User: Which surface of the HigA family addiction module antidote protein does this antibody Fv cover?

Target: MKKKLHPVHPGEVLWEEFLKPMGISQNRLAVNIGVPPRRINEIVLGKRGITADTALRLAKFFGASAEFWLGLQSQYDLDVTAEELGERLEQEVRAYANAV

Starting Fv: VH: EVKLHQSGAELVNPGASVKISCKAPGYTYPLYAIEWVKQRPGHGLEWIGEILLGYGKANYNEKFKDKATFTADTSSNTAYMQLSSLTSDDSAVYYCAKGGYGYWGQGTTVTVSS VL: DIELTQSPSSMYASLGERVTITCKASQDIYNDINWFQQKPGKSPKTLIYHAAILEDGVPSRFSGSGSGQDYSLIISSLEFEDMGIYYCLQSINLPQTFGGGTKLELK

Predicted starting complex, target first:
Amino acid sequence: MKKKLHPVHPGEVLWEEFLKPMGISQNRLAVNIGVPPRRINEIVLGKRGITADTALRLAKFFGASAEFWLGLQSQYDLDVTAEELGERLEQEVRAYANAV
Amino acid sequence: EVKLHQSGAELVNPGASVKISCKAPGYTYPLYAIEWVKQRPGHGLEWIGEILLGYGKANYNEKFKDKATFTADTSSNTAYMQLSSLTSDDSAVYYCAKGGYGYWGQGTTVTVSS
Amino acid sequence: DIELTQSPSSMYASLGERVTITCKASQDIYNDINWFQQKPGKSPKTLIYHAAILEDGVPSRFSGSGSGQDYSLIISSLEFEDMGIYYCLQSINLPQTFGGGTKLELK
């Protein structure tokens, strides 16, 4: 597998690409999407994932899609799990031939 | 160092419109908020609203919803505020600021003549 | 709308004096408060954001404190260049709202 520098947590995207450049505090976001401030803080710190509930709330607040947020989470989960599995995926799974 | 640059002072007739520009050179971020603020002589500061340059999405103070219209040109990193149906109450200095208020424009004075 | 009540509306202070300006919100604003300084003929300049975080390049004699509805800007030792008008701003809820301002003049 090619070099992979760092799995990108969706909380890093939320902070670096949305909150910070827009000048929105974590507390402002939390209040305005109706969630506890701790939830937003834990997401930004990479300690909590984005659920469908949170994705819908973020999408409504920012005007982006819920699928965007869930896609970031899914990609993160895949990246972390692939690192944890290492060679086990190749060793334990036999690919099914050429299904269409 | 990044600063916001606003268009020059305007002297306008009652009932006219004016369009103020706010340019953020050196910013290439796709999502970026510009805040618009009004200051009348001898009065405090009033938030007019904000625009996200990337999406062109705007949030208006209800007080200004029929007065101000925000637009943006993301290719030039420029936000615009149009003020319509001008009256003497609209004579003020208008500021833009980056979201979070770390950077402010120099202000644009609008004077509505009688 | 969230109302911010700034106190005092104006004050005189001597060089070296500790100055405190207060901002009371009509409801909890969750530390989402900015403090600005504005000198005559100039744009506002951000001093403090998120209640207590000092903006880059702002002298350390400025500090912010508070929680809930009650917030303060503190100048530990007043200097001549600190004269001007000070504003608080909440952006926890839209519309964002400013305090009425505090004019700080040399005694």

Model: It covers a mostly helical patch. The heavy chain meets target E17, F18, P21 and M22, while the light chain meets target S25, N27, R28, V31 and N32. Numbering is sequential along each chain. Every complex here is a computed model, and every outcome is a prediction rather than a measurement.

User: How does light-chain I92R affect binding strength?

Model: Predicted binding strength drops sharply. The isoleucine rests against target N27, R28 and V31, and its backbone hydrogen-bonds to N32. With arginine, no reliable pose emerges, possibly because it brings a positive charge beside target R28.

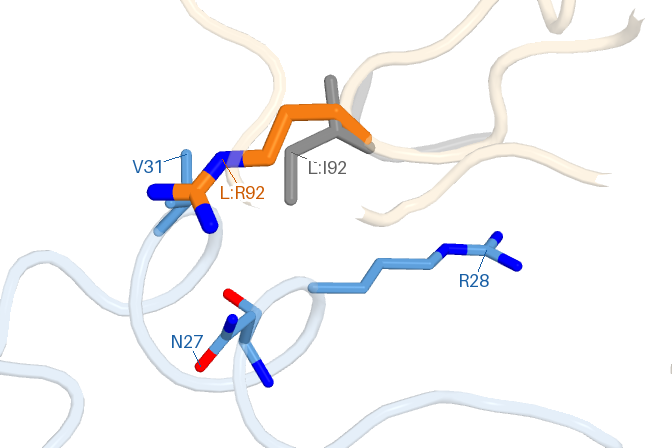
Light-chain I92R is overlaid on the earlier pose, with the old side chain gray, the new one orange and target N27, R28 and V31 blue. Here and below, any dashes link polar atoms that lie close in one sampled model; the text follows the consensus of the predictions, so the two can differ.

User: Does heavy-chain L31I lose affinity?

Model: No, predicted affinity is roughly preserved. Leucine touches target F18, whereas isoleucine makes no lasting contact, so that packing seems dispensable. The working design keeps leucine.

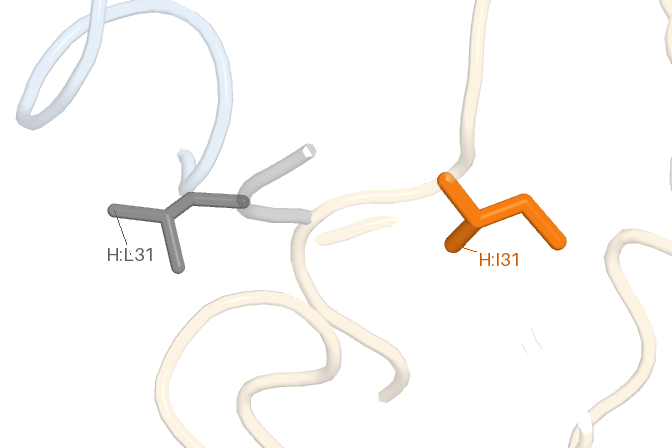
Heavy-chain L31I is shown with the old binder overlaid on the new pose and no target residue close enough to draw.

User: Does heavy-chain G99N gain or lose affinity?

Model: It is predicted to lose a great deal. This CDR-H3 glycine grazes target M22 and G23, and the variant cannot be placed confidently. There may be little room for a side chain.

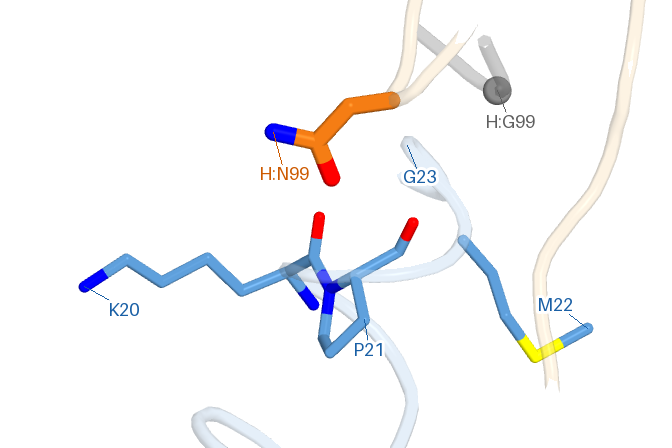
Heavy-chain G99N is shown with target K20, P21, M22 and G23.

User: What is the impact of light-chain Y30L?

Model: Computed binding strength is about the same. Leucine keeps the backbone hydrogen bond and packing with target N27 but loses tyrosine's contact with V31. The ring appears optional, though the mutation is not adopted.

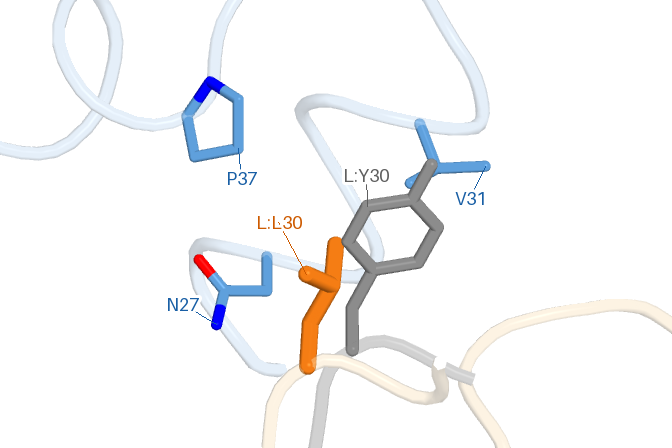
Light-chain Y30L is shown with target N27, V31 and P37.

User: Does heavy-chain G99F cost affinity?

Model: Yes, the predicted loss is large, with no dependable pose. Both a polar and an aromatic replacement fare badly beside target M22 and G23, suggesting a need for glycine's size or backbone flexibility.

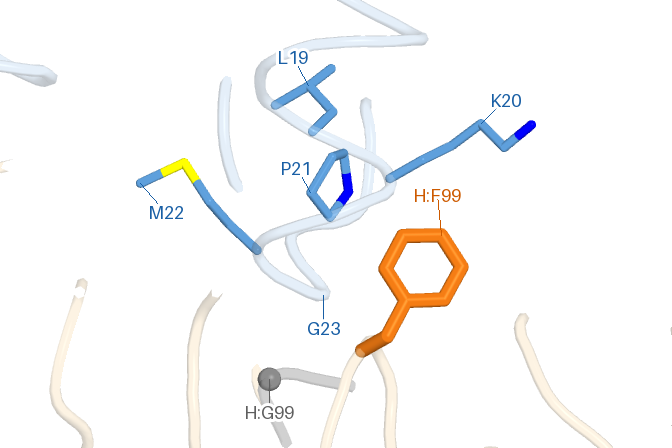
Heavy-chain G99F is shown with target L19 through G23.

User: Tell me whether light-chain S91Y gains or loses affinity.

Model: It loses heavily in the prediction. Serine's backbone hydrogen-bonds to target R28, while the tyrosine variant has no convincing placement. The ring may crowd this part of CDR-L3.

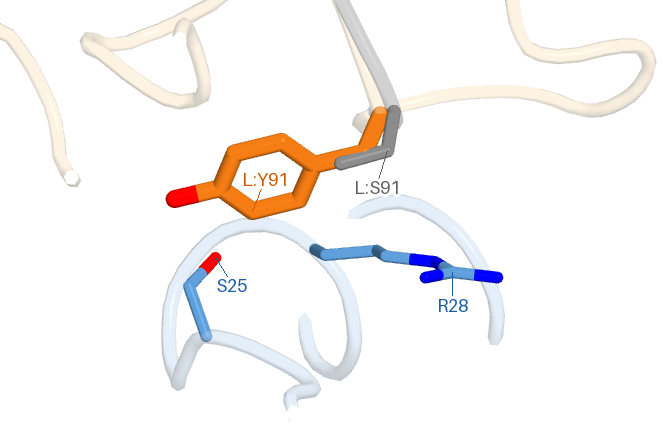
Light-chain S91Y is overlaid on the earlier pose beside target S25 and R28.

User: What does heavy-chain G99T with light-chain Y30E/I92S do?

Model: Modelled binding strength falls steeply, and the pose is uncertain. The variant replaces the glycine near target M22 and two side chains that lie against target N27 and V31, so no single mutation can be blamed.

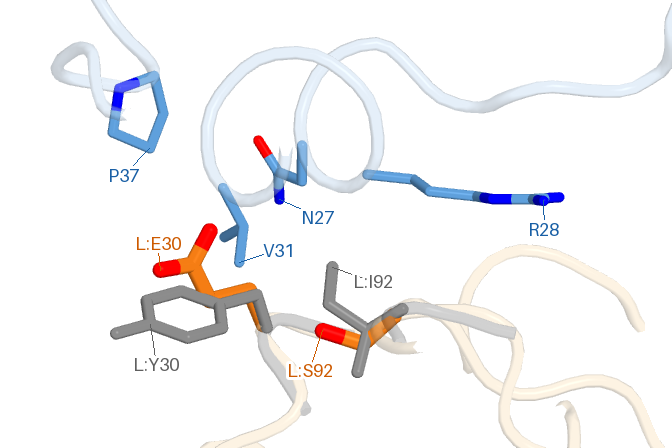
Light-chain Y30E/I92S is overlaid on the earlier pose beside target N27, R28, V31 and P37.

User: Does heavy-chain Y32L lose affinity?

Model: No, it gains predicted affinity and becomes the working design. Both residues only brush target P21, but heavy-chain A33 gains a backbone-to-backbone hydrogen bond with that proline. Heavy-chain K98 loses its own bond there, and light-chain Y30 and I92 stop packing against target N27. The smaller leucine may let CDR-H1 settle closer.

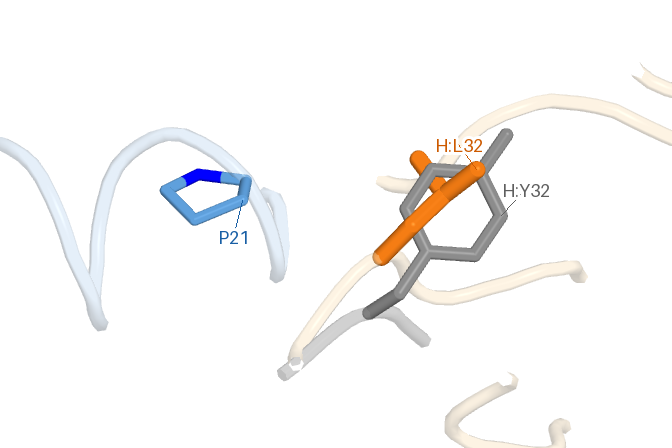
Heavy-chain Y32L is shown with target P21.

User: Is heavy-chain L31N a gain or a loss?

Model: Neither; expected affinity is essentially unchanged, and leucine stays. Asparagine retains the packing against target F18 and M22 and adds a hydrogen bond to the E17 backbone. The cost of shedding water from the amide may offset that bond.

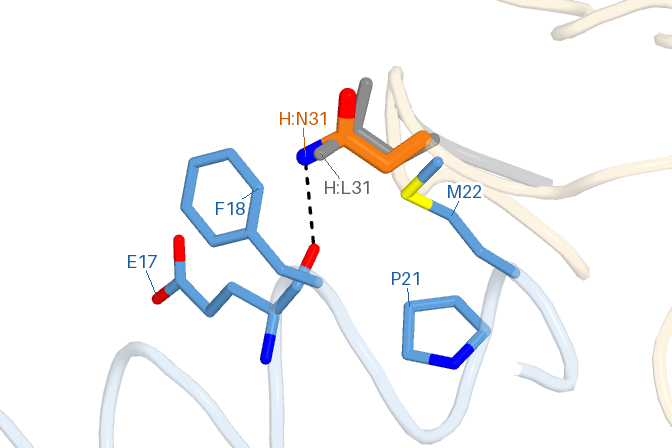
Heavy-chain L31N is shown with target E17, F18, P21 and M22.

User: Identify the impact of light-chain Q96L.

Model: Predicted binding strength increases, and the mutation is carried forward. Glutamine and leucine both merely skim target R28, but light-chain D32 gains a hydrogen bond to target S25. The benefit may be indirect, through the seating of neighboring loops.

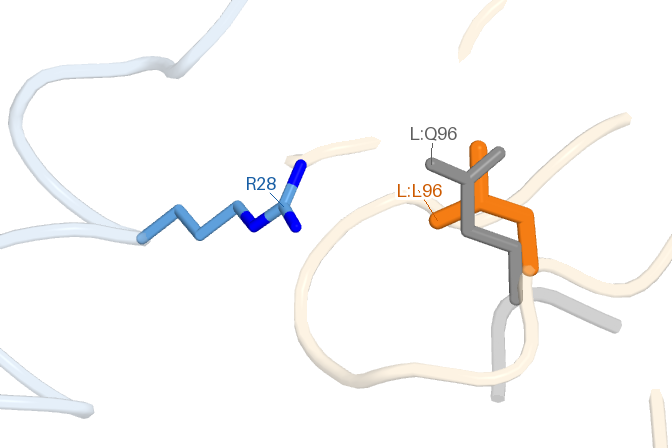
Light-chain Q96L is shown with target R28.

User: Is affinity lost with light-chain I92V?

Model: Yes, computed affinity falls greatly, and no trustworthy pose remains. Isoleucine lies against target R28 and V31, with its backbone bonded to N32. Valine is just one carbon smaller, suggesting that reach and shape matter beyond being nonpolar.

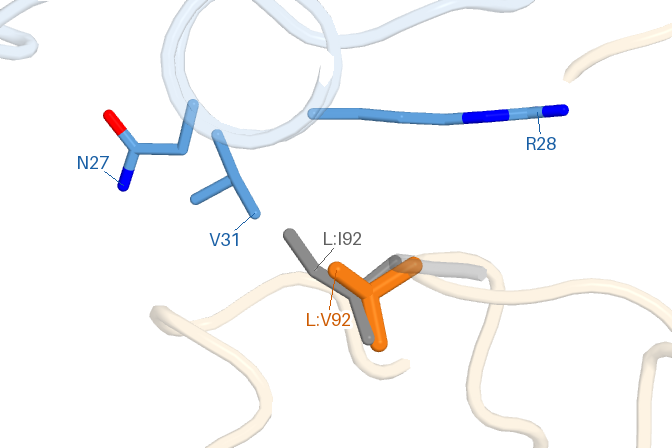
Light-chain I92V is overlaid on the earlier pose beside target N27, R28 and V31.

User: Does heavy-chain L31Q with light-chain N93A/L96Y gain or lose?

Model: It loses much of its predicted affinity. Glutamine still touches target F18 and M22 but lacks the backbone bond leucine now makes with M22. Alanine gives up a faint contact with target N32, and heavy-chain K98 loses a bond to the target K20 backbone. Tyrosine adds packing and a hydrogen bond with target R28, but the three effects cannot be separated.

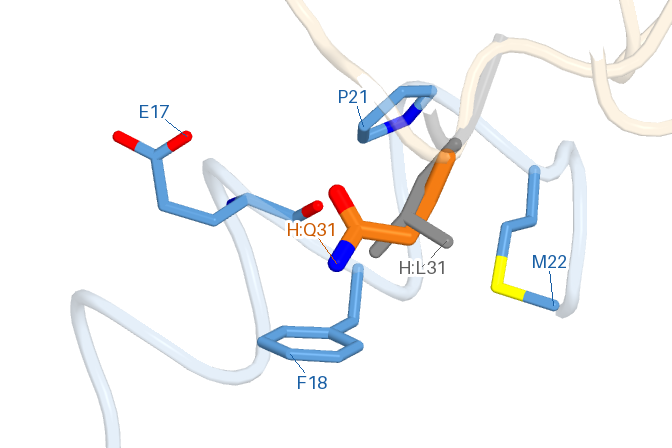
Heavy-chain L31Q is shown with target E17, F18, P21 and M22.

User: How does heavy-chain Y29S/L31N/K57R affect binding?

Model: Modelled binding strength increases, and all three join the working design. Serine sits against target P21, where tyrosine had been only grazing E17. Asparagine bonds to the target E17 backbone, trades F18 packing for P21 and keeps both M22 interactions. Arginine bonds to the target F62 backbone, where lysine had no stable contact. Since L31N alone is neutral in an earlier design, the gain probably involves the other mutations.

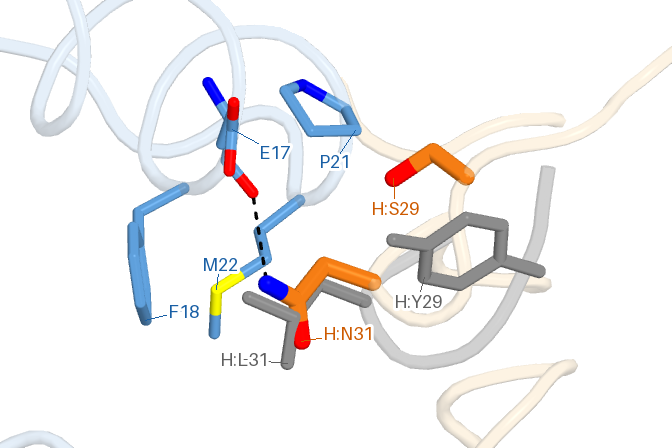
Heavy-chain Y29S/L31N is shown with target E17, F18, P21 and M22.

User: Does heavy-chain Y27E/N31Q with light-chain L94Y lose affinity?

Model: Yes, predicted affinity declines. Heavy-chain position 27 makes no steady contact either way. Glutamine packs against target E17, F18 and P21 but forfeits asparagine's bonds to E17 and M22. Tyrosine bonds to target R28, which leucine hardly reaches, and packs against R28 and N32, while light-chain N93 loses its bond to target N32. The lost bonds may outweigh the additions.

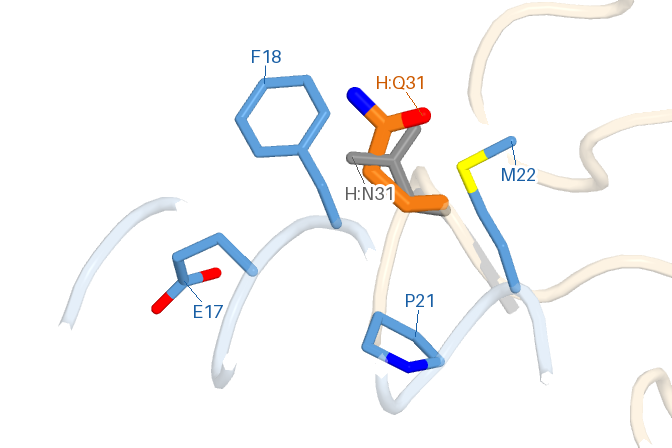
Heavy-chain N31Q is shown with target E17, F18, P21 and M22.

User: Does light-chain S91N gain or lose affinity?

Model: Neither; computed affinity holds about level, so serine stays. Asparagine keeps the backbone bond to target R28 and adds hydrogen bonds to R28 and the G23 backbone. The contacts do not explain the lack of gain.

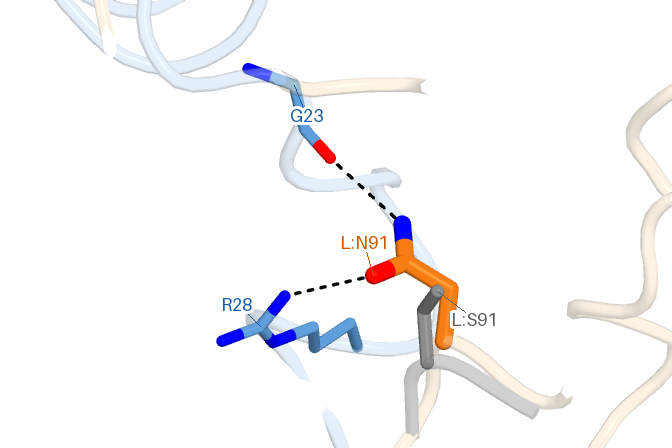
Light-chain S91N is shown with target G23 and R28.

User: What is the effect of heavy-chain L52I?

Model: Predicted binding strength is largely unaffected, and leucine is retained. Either isomer presses against target M22. Two bonds disappear without evident cost, from heavy-chain N31 to target M22 and from light-chain N93 to target N32.

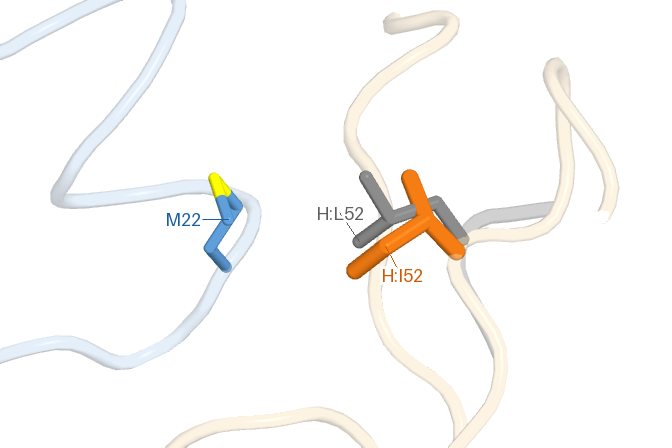
Heavy-chain L52I is shown with target M22.

User: Does light-chain S91Y lose affinity in the current working design?

Model: Yes, the expected loss is again large. Tyrosine only skims target G23, S25 and R28, and the backbone bond to R28 is gone, although light-chain L94 now packs there. The ring plausibly displaces the loop.

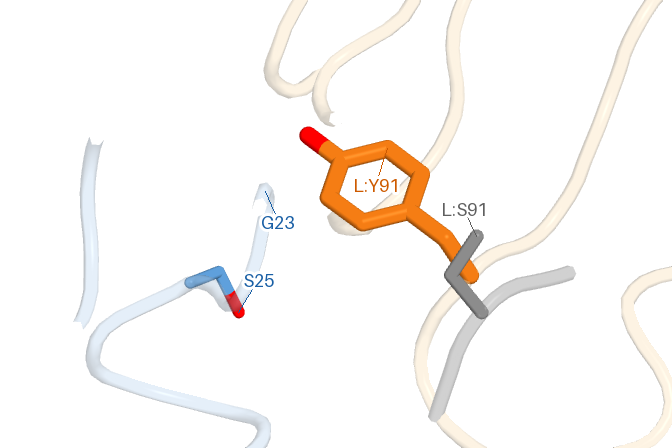
Light-chain S91Y is shown with target G23 and S25.

User: Tell me whether light-chain S91Q gains or loses affinity.

Model: Neither; predicted affinity is about unchanged, and serine remains. Glutamine preserves the backbone bond to target R28, which may be what separates the tolerated residues from tyrosine.

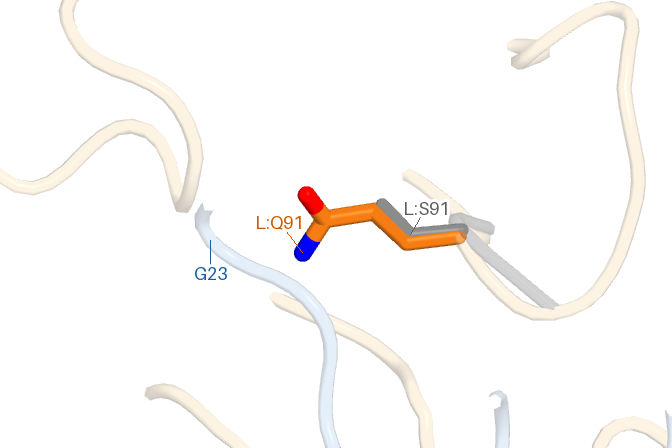
Light-chain S91Q is shown with target G23.

User: Which design is best overall?

Model: It carries heavy-chain Y29S/L31N/Y32L/K57R and light-chain Q96L. It is predicted to bind far better than the start, with a confidently modelled interface.

Final Fv: VH: EVKLHQSGAELVNPGASVKISCKAPGYTSPNLAIEWVKQRPGHGLEWIGEILLGYGRANYNEKFKDKATFTADTSSNTAYMQLSSLTSDDSAVYYCAKGGYGYWGQGTTVTVSS VL: DIELTQSPSSMYASLGERVTITCKASQDIYNDINWFQQKPGKSPKTLIYHAAILEDGVPSRFSGSGSGQDYSLIISSLEFEDMGIYYCLQSINLPLTFGGGTKLELK

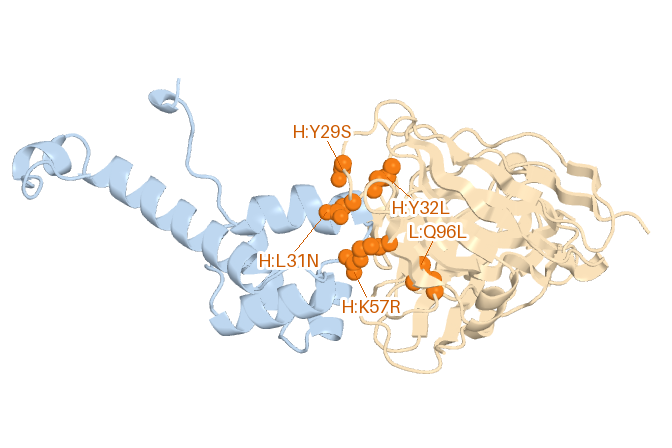
The final complex shows the target in pale blue, the binder in pale orange and the changed side chains as orange spheres.

User: What does this target want from a binder?

Model: Around target E17, P21 and M22, the predictions favor backbone hydrogen bonds and close packing, supplied by heavy-chain N31 and A33, with leucine or isoleucine at position 52. Heavy-chain S29, N31 and R57 are supported as a set, with the arginine reaching target F62. Leucines at heavy-chain 32 and light-chain 96 appear to help indirectly.

Around target N27, R28, V31 and N32, they favor isoleucine at light-chain 92, tyrosine or leucine at light-chain 30, and serine, asparagine or glutamine at light-chain 91, each keeping its backbone bond. They argue against replacing heavy-chain G99, putting tyrosine at light-chain 91, and shortening or charging light-chain I92.